The target is DLGAP5 from Caligidae, possibly a single domain of the protein.

Target sequence: MNDSGLSVAHFRGLIKETCVQMEELCSSWDKKLLCNSVNYDENFCGQIRSVVGQARILANERGRLTQFKNLVDNYEFGLGEKETTIIDLQGFWEMIDVQNSRNARQISIFGKCGKRSSC

Starting binder sequence: SNSIEEGFLGVDVYNEDGEMNIGFTRLRFTEEELEEKVSKFMEEAIEKLPKEIYEEIKDYDELTVEAMVVRSSDKREVYSKEIELTREEYERLR

This is the structural model for those sequences.
Amino acid sequence: MNDSGLSVAHFRGLIKETCVQMEELCSSWDKKLLCNSVNYDENFCGQIRSVVGQARILANERGRLTQFKNLVDNYEFGLGEKETTIIDLQGFWEMIDVQNSRNARQISIFGKCGKRSSC
Amino acid sequence: SNSIEEGFLGVDVYNEDGEMNIGFTRLRFTEEELEEKVSKFMEEAIEKLPKEIYEEIKDYDELTVEAMVVRSSDKREVYSKEIELTREEYERLR
């Protein structure tokens, strides 16, 4: 069944999955930095903290994921100044997906470095 | 005649606190039209910045604004443009 009810649940699922994945990855890096900060270069630690901070902001109140959640709410409940359609939700998510692909690649690079620098 | 395509245009602002979308719209375009339409929409998005967001960004020396177009037919990014605005340039656009 390809109805719009499943589409809303699909997008809310994507939001939840993305938020959980980002938070888990950020928490993992926080723990690694706490345990191994003396083994890492200070510039490297700073770069990781910056990326982790940006990832958390993506999931926070003003980030793109929260903005997308508001669009899904607007579609589902008929809110907002302009009518939000399912096509708009797909388009906005596709832009998030491009950004998430950039962030995932960057976080994956840090993960490989962290594994080599394990305590 | 030019092939008319459809997609989405998003405009984001970057600061040290992260990335925020400040404009998002459906876009009908030809390749020749992209630069003009994107530049116009970027300026409109900057002019309409909510006061709360402006208050957060006005303390920075420069503001980075990026526009991106994703084509609907293949879901590919087909255009992007980045500008840096000084405080003076931002105030001129308001």

All structures and binding outcomes described here are computed predictions, and none comes from a laboratory measurement.

## Step 1: Position 26

Q: What does Arg26→His do in the binder's second strand?

A: Predicted binding is about the same, and the starting design remains the reference, the best design so far. Arg26 forms a salt bridge with target Asp88, hydrogen-bonds to Thr85 and lies against Ile87. The shorter histidine holds none of these steadily, which suggests that they are dispensable.

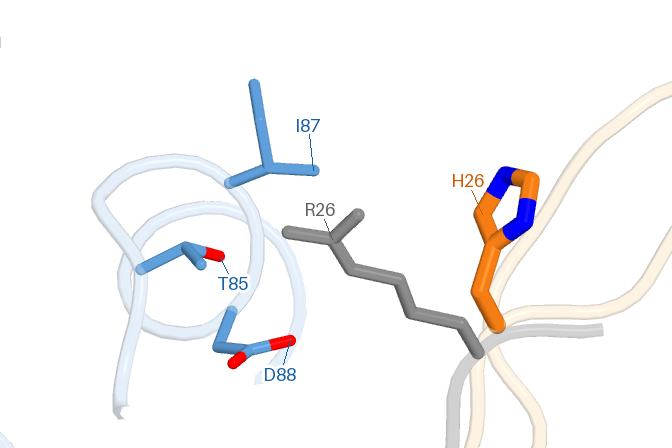
Arg26→His near target Thr85, Ile87 and Asp88, with the old side chain in gray, the new one in orange and the target's residues in blue. Only one of the repeated predictions is pictured each time, with dashes for its possible hydrogen bonds; the description keeps to bonds found in a majority of the models.

## Step 2: Positions 12, 19, 24 and 77

Q: How does the binder fare with Asp12→Asn, Glu19→Arg, Phe24→Leu and Glu77→Asp together?

A: Predicted binding is far weaker, and the model cannot place the binder reliably. In the reference, Asp12 and Glu19 pair with target Arg64, Glu77 pairs with target Arg102, and Phe24 covers target Gly91, Phe92 and Met95. Replacing the acids beside Arg64 with a neutral and a positive residue plausibly hurts, but no substitution is isolated here.

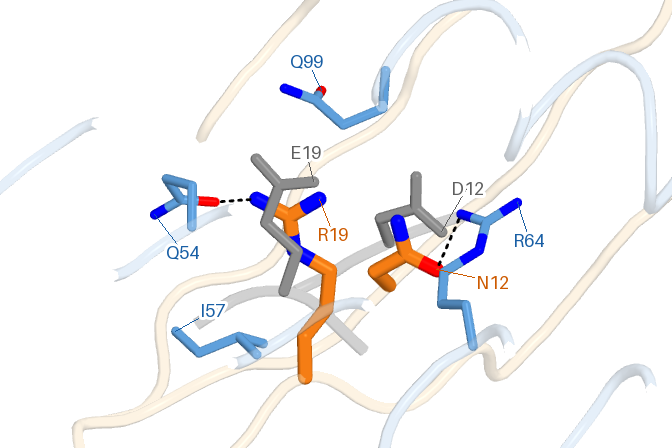
Glu19→Arg and Asp12→Asn with target Gln54, Ile57, Arg64 and Gln99.

## Step 3: Positions 8, 58, 66 and 67

Q: What follows from Phe8→Tyr, Lys58→Arg, Glu66→Ile and Ala67→Leu in the binder?

A: The variant is inferior by the score. Tyr8 keeps the ring's contacts with target Ile87, Asp88 and Gly91, and adds hydrogen bonds to Asp88 and the Ile87 backbone. Binder position 66 loses a faint contact with target Gln99 and Arg102, while 58 and 67 have no stable contact before or after. These changes do not readily explain the decline.

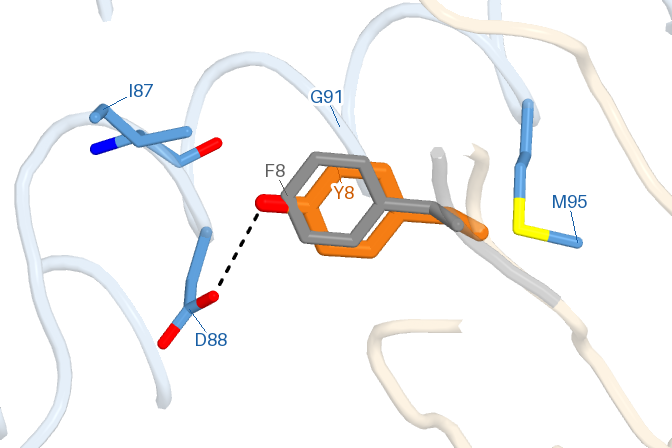
Phe8→Tyr with target Ile87, Asp88, Gly91 and Met95.

## Step 4: Position 26

Q: What is the effect of binder Arg26→Ile?

A: It is predicted to impair binding, and no dependable binding mode emerges. Isoleucine cannot reproduce the polar bonds to target Thr85 and Asp88, but histidine gave those up without cost. The likelier problem is a branched, nonpolar side chain at a site that prefers a polar one.

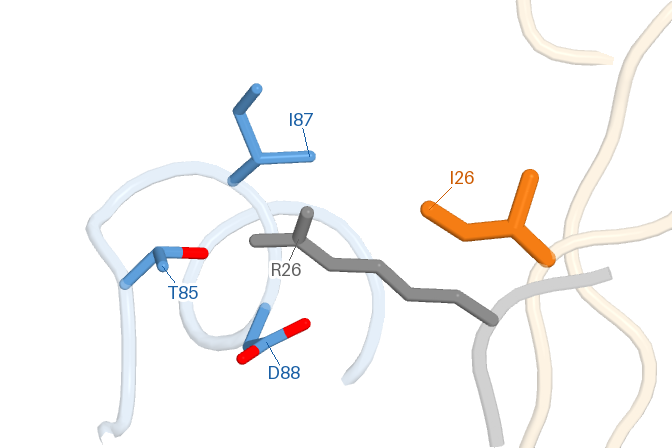
Arg26→Ile with target Thr85, Ile87 and Asp88.

## Step 5: Position 24

Q: What happens with Phe24→Leu alone, in the binder's second strand?

A: Predicted binding is weaker, and the binder's placement becomes uncertain. Phe24 rests on a helical patch formed by target Gly91, Phe92 and Met95. Leucine is also hydrophobic, but may lack the breadth of an aromatic ring to cover it. This substitution may also account for part of the loss in step 2.

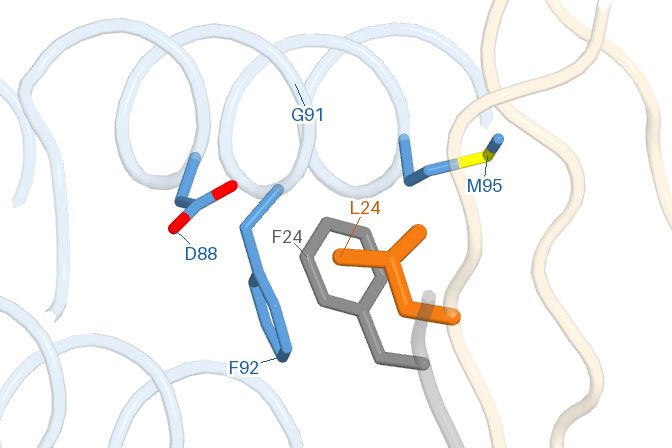
Phe24→Leu with target Asp88, Gly91, Phe92 and Met95.

## Step 6: Position 10

Q: How does Gly10→Trp play out in the binder's first strand?

A: The variant is far inferior by the score, with no trustworthy arrangement of the complex. Gly10 just grazes target Met95. The target helix probably passes too close to leave room for tryptophan, so a light contact need not mean a cavity waiting to be filled.

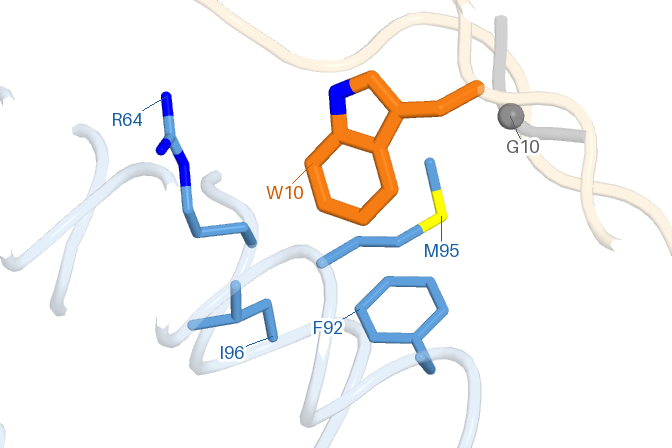
Gly10→Trp with target Arg64, Phe92, Met95 and Ile96.

## Step 7: Positions 17, 18, 26 and 75

Q: What do binder Asp17→Arg, Gly18→Ser, Arg26→Leu and Lys75→Glu do together?

A: They are predicted to impair binding severely, leaving the docking unresolved. In the reference, positions 17 and 18 only brush target Ile57, while Arg26 and Lys75 form salt bridges with target Asp88 and Glu94. Glu75 could be repelled by Glu94, and Leu26 recalls the nonpolar substitution of step 4. Either might contribute, but their effects cannot be separated.

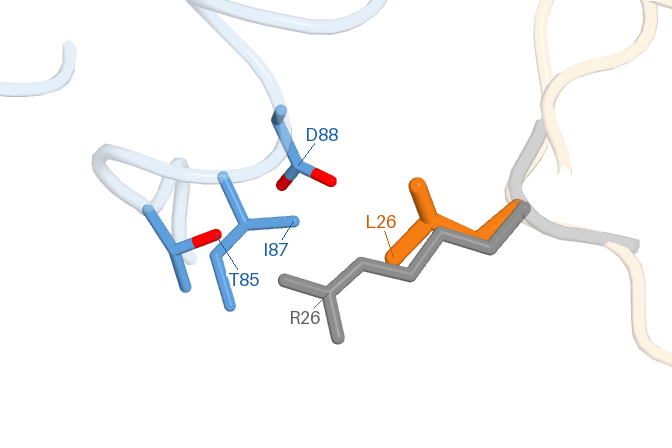
Arg26→Leu, with the variant laid onto the earlier design's pose, beside target Thr85, Ile87 and Asp88.

## Step 8: Position 19

Q: What comes of Glu19→Tyr in the binder's second strand?

A: The score is essentially unchanged, and the reference stays. Glu19's salt bridge with target Arg64 gives way to a ring lying against Ile57, Arg64 and Gln99. The broader contact may offset the lost charge pair, so an acid does not appear necessary here.

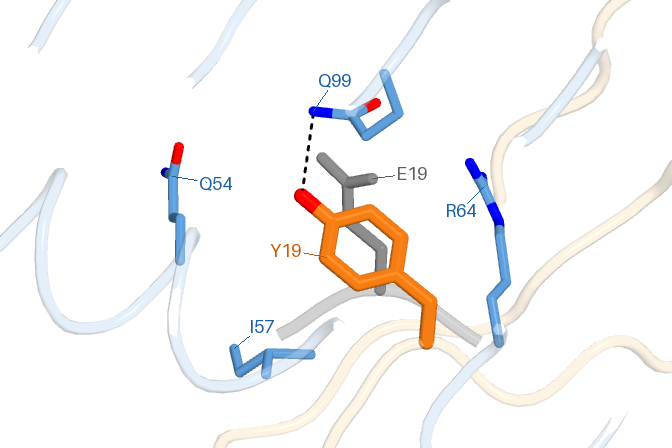
Glu19→Tyr with target Gln54, Ile57, Arg64 and Gln99.

## Step 9: Position 18

Q: What does Gly18→Leu do in the same binder strand?

A: Predicted binding is stronger, and this variant becomes the reference. Gly18 skims target Ile57, while leucine reaches both Ile57 and Arg62, though only lightly. A little extra nonpolar contact or a less flexible strand could help, but the contacts alone offer little explanation.

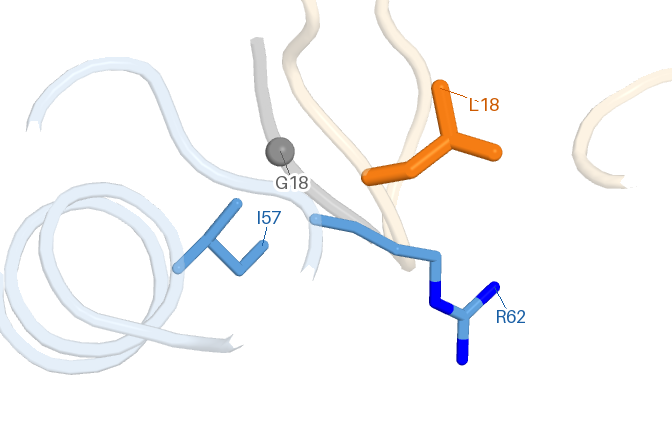
Gly18→Leu with target Ile57 and Arg62.

## Step 10: Position 24

Q: How does binder Phe24→Tyr compare with the reference?

A: It is about level by the score and is not kept. The ring stays against target Asp88 and Phe92, trading Gly91 and Met95 for Leu71. Elsewhere, binder Glu19 gains contact with target Ile57, and binder Phe8 leaves target Ile87. Taken with the leucine result, this suggests that position 24 prefers an aromatic ring.

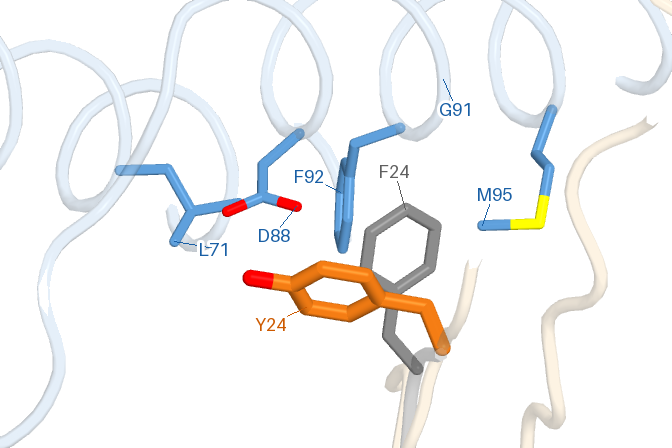
Phe24→Tyr with target Leu71, Asp88, Gly91, Phe92 and Met95.

## Step 11: Position 80

Q: What is the result of Ser80→Arg in the binder's fourth strand?

A: Predicted binding hardly changes, so the reference stands. Ser80 has no lasting contact with the target. Arginine brings a positive charge near target Arg102, and binder Glu66 loses a salt bridge to that residue. Both look unfavorable, but this edge of the interface seems tolerant.

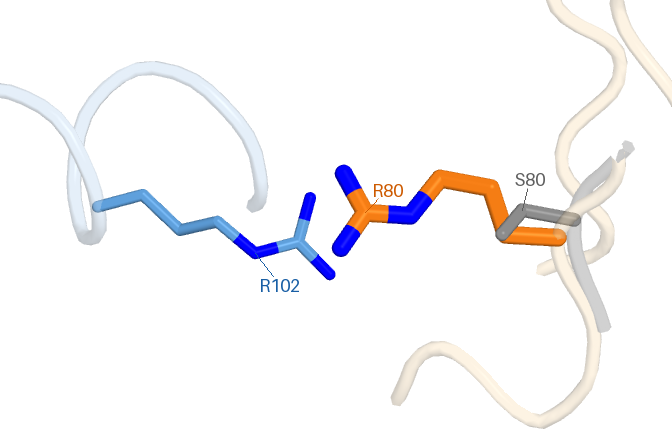
Ser80→Arg with target Arg102.

## Step 12: Position 17

Q: What does Asp17→Glu do in the loop between the binder's first two strands?

A: The score is much the same, and the substitution is not adopted. Aspartate grazes target Ile57, and the longer glutamate also brushes Asn60. With the charge preserved and the contacts marginal, there is probably little to gain or lose.

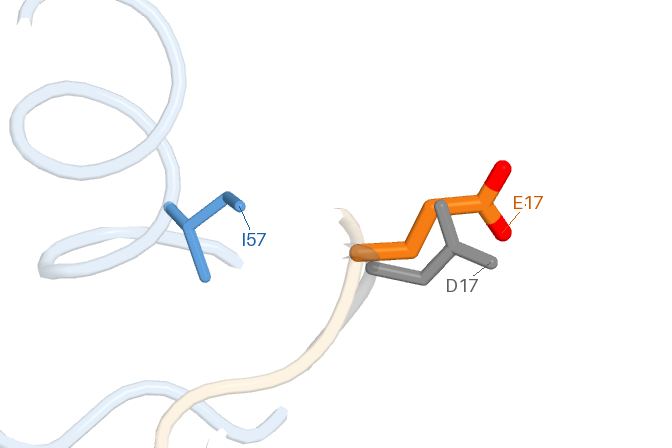
Asp17→Glu with target Ile57.

## Step 13: Positions 8, 12, 20 and 70

Q: How do Phe8→Tyr, Asp12→Ala, Met20→Trp and Val70→Ile affect the binder?

A: Predicted binding is weaker. Ala12 gives up aspartate's salt bridge with target Arg64 and hydrogen bond to Gln99, and binder position 20 shifts from target Arg62 to Gln67. Ile70 keeps valine's contact with target Met95. Binder Tyr8 and Asn15 gain hydrogen bonds involving backbone atoms, to target Ile87 and Gln54 respectively. Losing Asp12 is a plausible cause, though it is not tested alone.

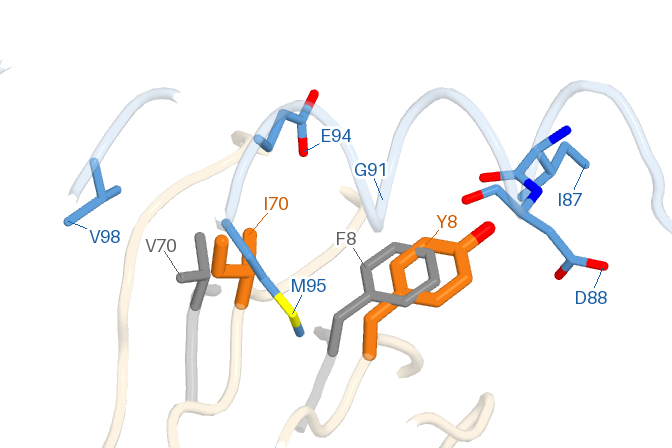
Phe8→Tyr and Val70→Ile with target Ile87, Asp88, Gly91, Glu94, Met95 and Val98.

## Step 14: Positions 19, 24, 26 and 68

Q: What happens when the binder takes Glu19→Asn, Phe24→Tyr, Arg26→His and Met68→Asp?

A: The combination is superior by the score and becomes the reference, with Leu18 retained. In place of Glu19's salt bridge, Asn19 hydrogen-bonds to target Gln54 and Arg64, touches Leu58, and pairs its backbone with those of Arg62 and Arg64. Tyr24 meets target Leu71, Asp88 and Phe92, and His26 now lies against target Ile87 and hydrogen-bonds to Asp88. Asp68 keeps methionine's contact with target Met95 but loses Val98.

Binder Phe8 also moves from target Ile87 toward Phe92 and Met95, and binder Asn15 gains a backbone hydrogen bond to target Gln54. Tyr24 and His26 were each neutral alone, which makes the new backbone pairing an attractive explanation, but the gain belongs to the whole set.

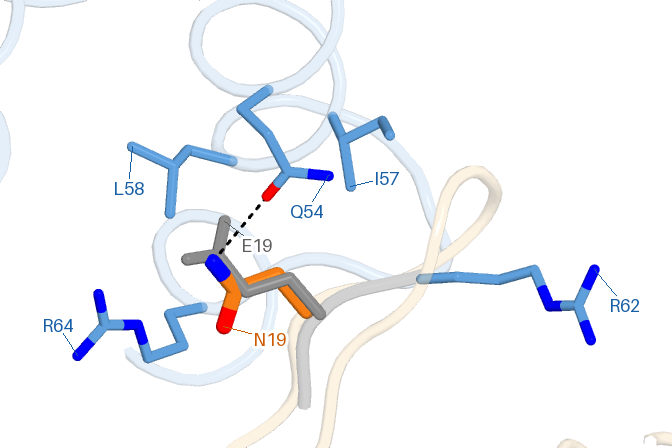
Glu19→Asn with target Gln54, Ile57, Leu58, Arg62 and Arg64.

## Step 15: Positions 14, 17, 66 and 80

Q: What is the effect of binder Tyr14→Gly, Asp17→Glu, Glu66→Asn and Ser80→Arg?

A: They are predicted to improve binding, and all are carried into the new reference. Binder positions 14 and 66 lose faint contacts with target Gln54 and Arg102 respectively. Glu17 skims target Ile57, Asn60 and Arg62 as aspartate did, and Arg80 again approaches target Arg102. Binder Asn19 loses its side-chain hydrogen bonds to target Gln54 and Arg64 but keeps its backbone pairing. Nothing in these contacts accounts for the gain.

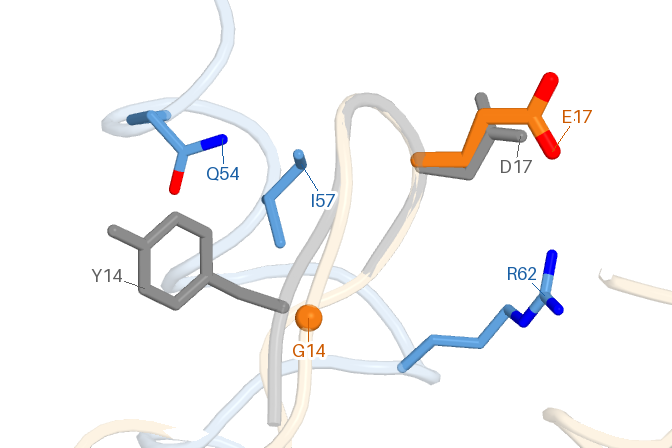
Asp17→Glu and Tyr14→Gly with target Gln54, Ile57 and Arg62.

## Step 16: Positions 8, 21, 53 and 68

Q: How does the binder respond to Phe8→Ile, Asn21→Ser, Ile53→Tyr and Asp68→Glu?

A: Predicted binding is much weaker, and the model settles on no convincing complex. In the reference, Phe8 covers target Gly91, Phe92 and Met95, while Asn21 touches target Phe92 and makes a backbone hydrogen bond to Gln67. Binder Ile53 and Asp68 merely graze target Gln67 and Met95. The smaller side chains at 8 and 21 may leave the central patch poorly covered, although neither is isolated.

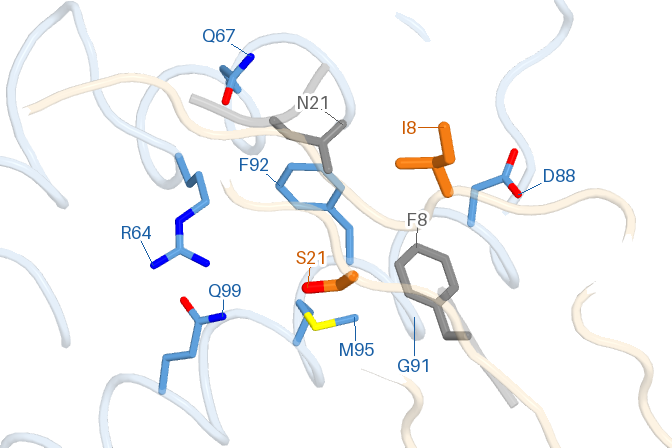
Phe8→Ile and Asn21→Ser, with the variant laid onto the earlier design's pose, beside target Arg64, Gln67, Asp88, Gly91, Phe92, Met95 and Gln99.

## Step 17: Position 19

Q: What does binder Asn19→Gly do?

A: It is inferior by the score. Asn19 pairs its backbone with target Arg62 and Arg64 and rests against Arg64, whereas glycine only brushes that loop and nearby Ile57. Binder Leu18 loses its close contact with target Arg62, Glu56 its backbone hydrogen bond to the same residue, and Met20 its contact with target Gln67. Removing the side chain appears to loosen the surrounding interface.

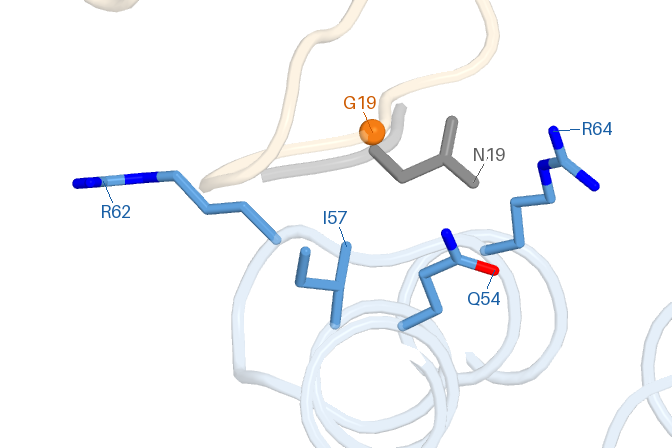
Asn19→Gly with target Gln54, Ile57, Arg62 and Arg64.

## Step 18: Position 19

Q: And what does binder Asn19→Ser do?

A: Predicted binding is far weaker, and the reference stays. Serine preserves the backbone bonds to target Arg62 and Arg64 but no longer rests against Arg64. Glutamate, tyrosine and asparagine all make that contact, so sufficient reach may matter alongside backbone pairing. The contacts do not explain why serine fares worse than glycine.

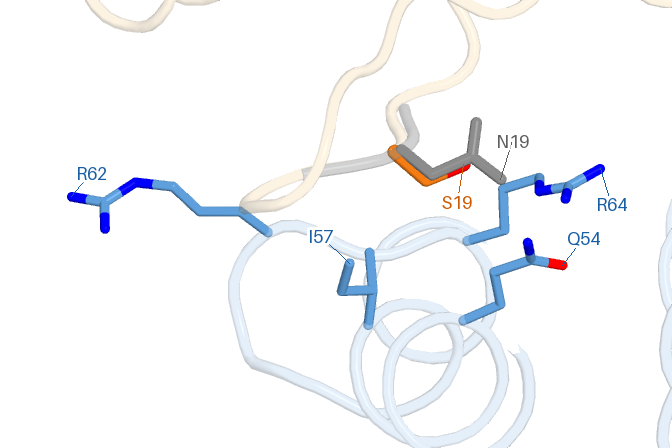
Asn19→Ser with target Gln54, Ile57, Arg62 and Arg64.

## The overall best design

The reference from step 15 is the best design, far superior to the start by the score and with a confidently predicted interface. It carries Tyr14→Gly, Asp17→Glu, Gly18→Leu, Glu19→Asn, Phe24→Tyr, Arg26→His, Glu66→Asn, Met68→Asp and Ser80→Arg.

Final binder sequence: SNSIEEGFLGVDVGNEELNMNIGYTHLRFTEEELEEKVSKFMEEAIEKLPKEIYEEIKDYDELTVNADVVRSSDKREVYRKEIELTREEYERLR

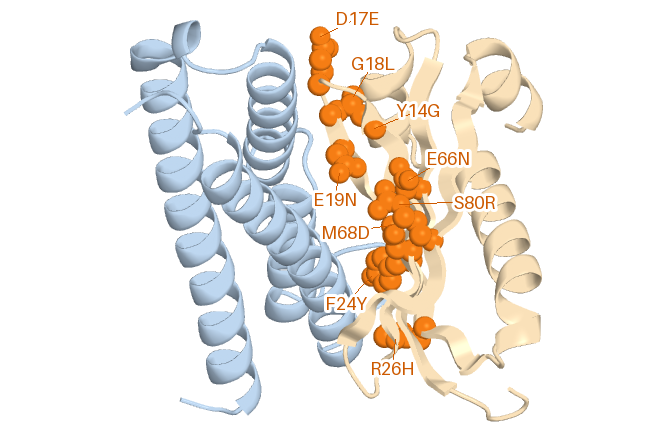
The whole final complex, with the target in pale blue, the binder in pale orange and the side chains that differ from the start as orange spheres.

## What this target wants from a binder

On the target's helical patch around Gly91, Phe92 and Met95, the predictions favor aromatic and nonpolar cover. Binder Phe8, Phe or Tyr at 24, and Val70 provide it, with Asn21 touching target Phe92 and bonding to Gln67. Binder position 26, beside target Ile87 and Asp88, suits a polar residue such as histidine or arginine.

Around target Arg62 and Arg64, the predictions favor a binder strand with Leu18 and a side chain at 19 long enough to rest on Arg64. The best design uses Asn19, which also pairs its backbone with the target's. Binder Asp12 and Glu56 form salt bridges with target Arg64 and Arg62, and binder Met20 and Tyr60 also engage Arg62. Further out, binder Lys75 and Glu77 complement target Glu94 and Arg102, though none of these charge pairs is tested alone.

The predictions argue against tryptophan at binder position 10, glycine or serine at 19, leucine at 24 and isoleucine at 26. With less certainty, since the evidence comes from combined substitutions, they also discourage replacing Phe8, removing the acid at 12 and reversing the charge at 75.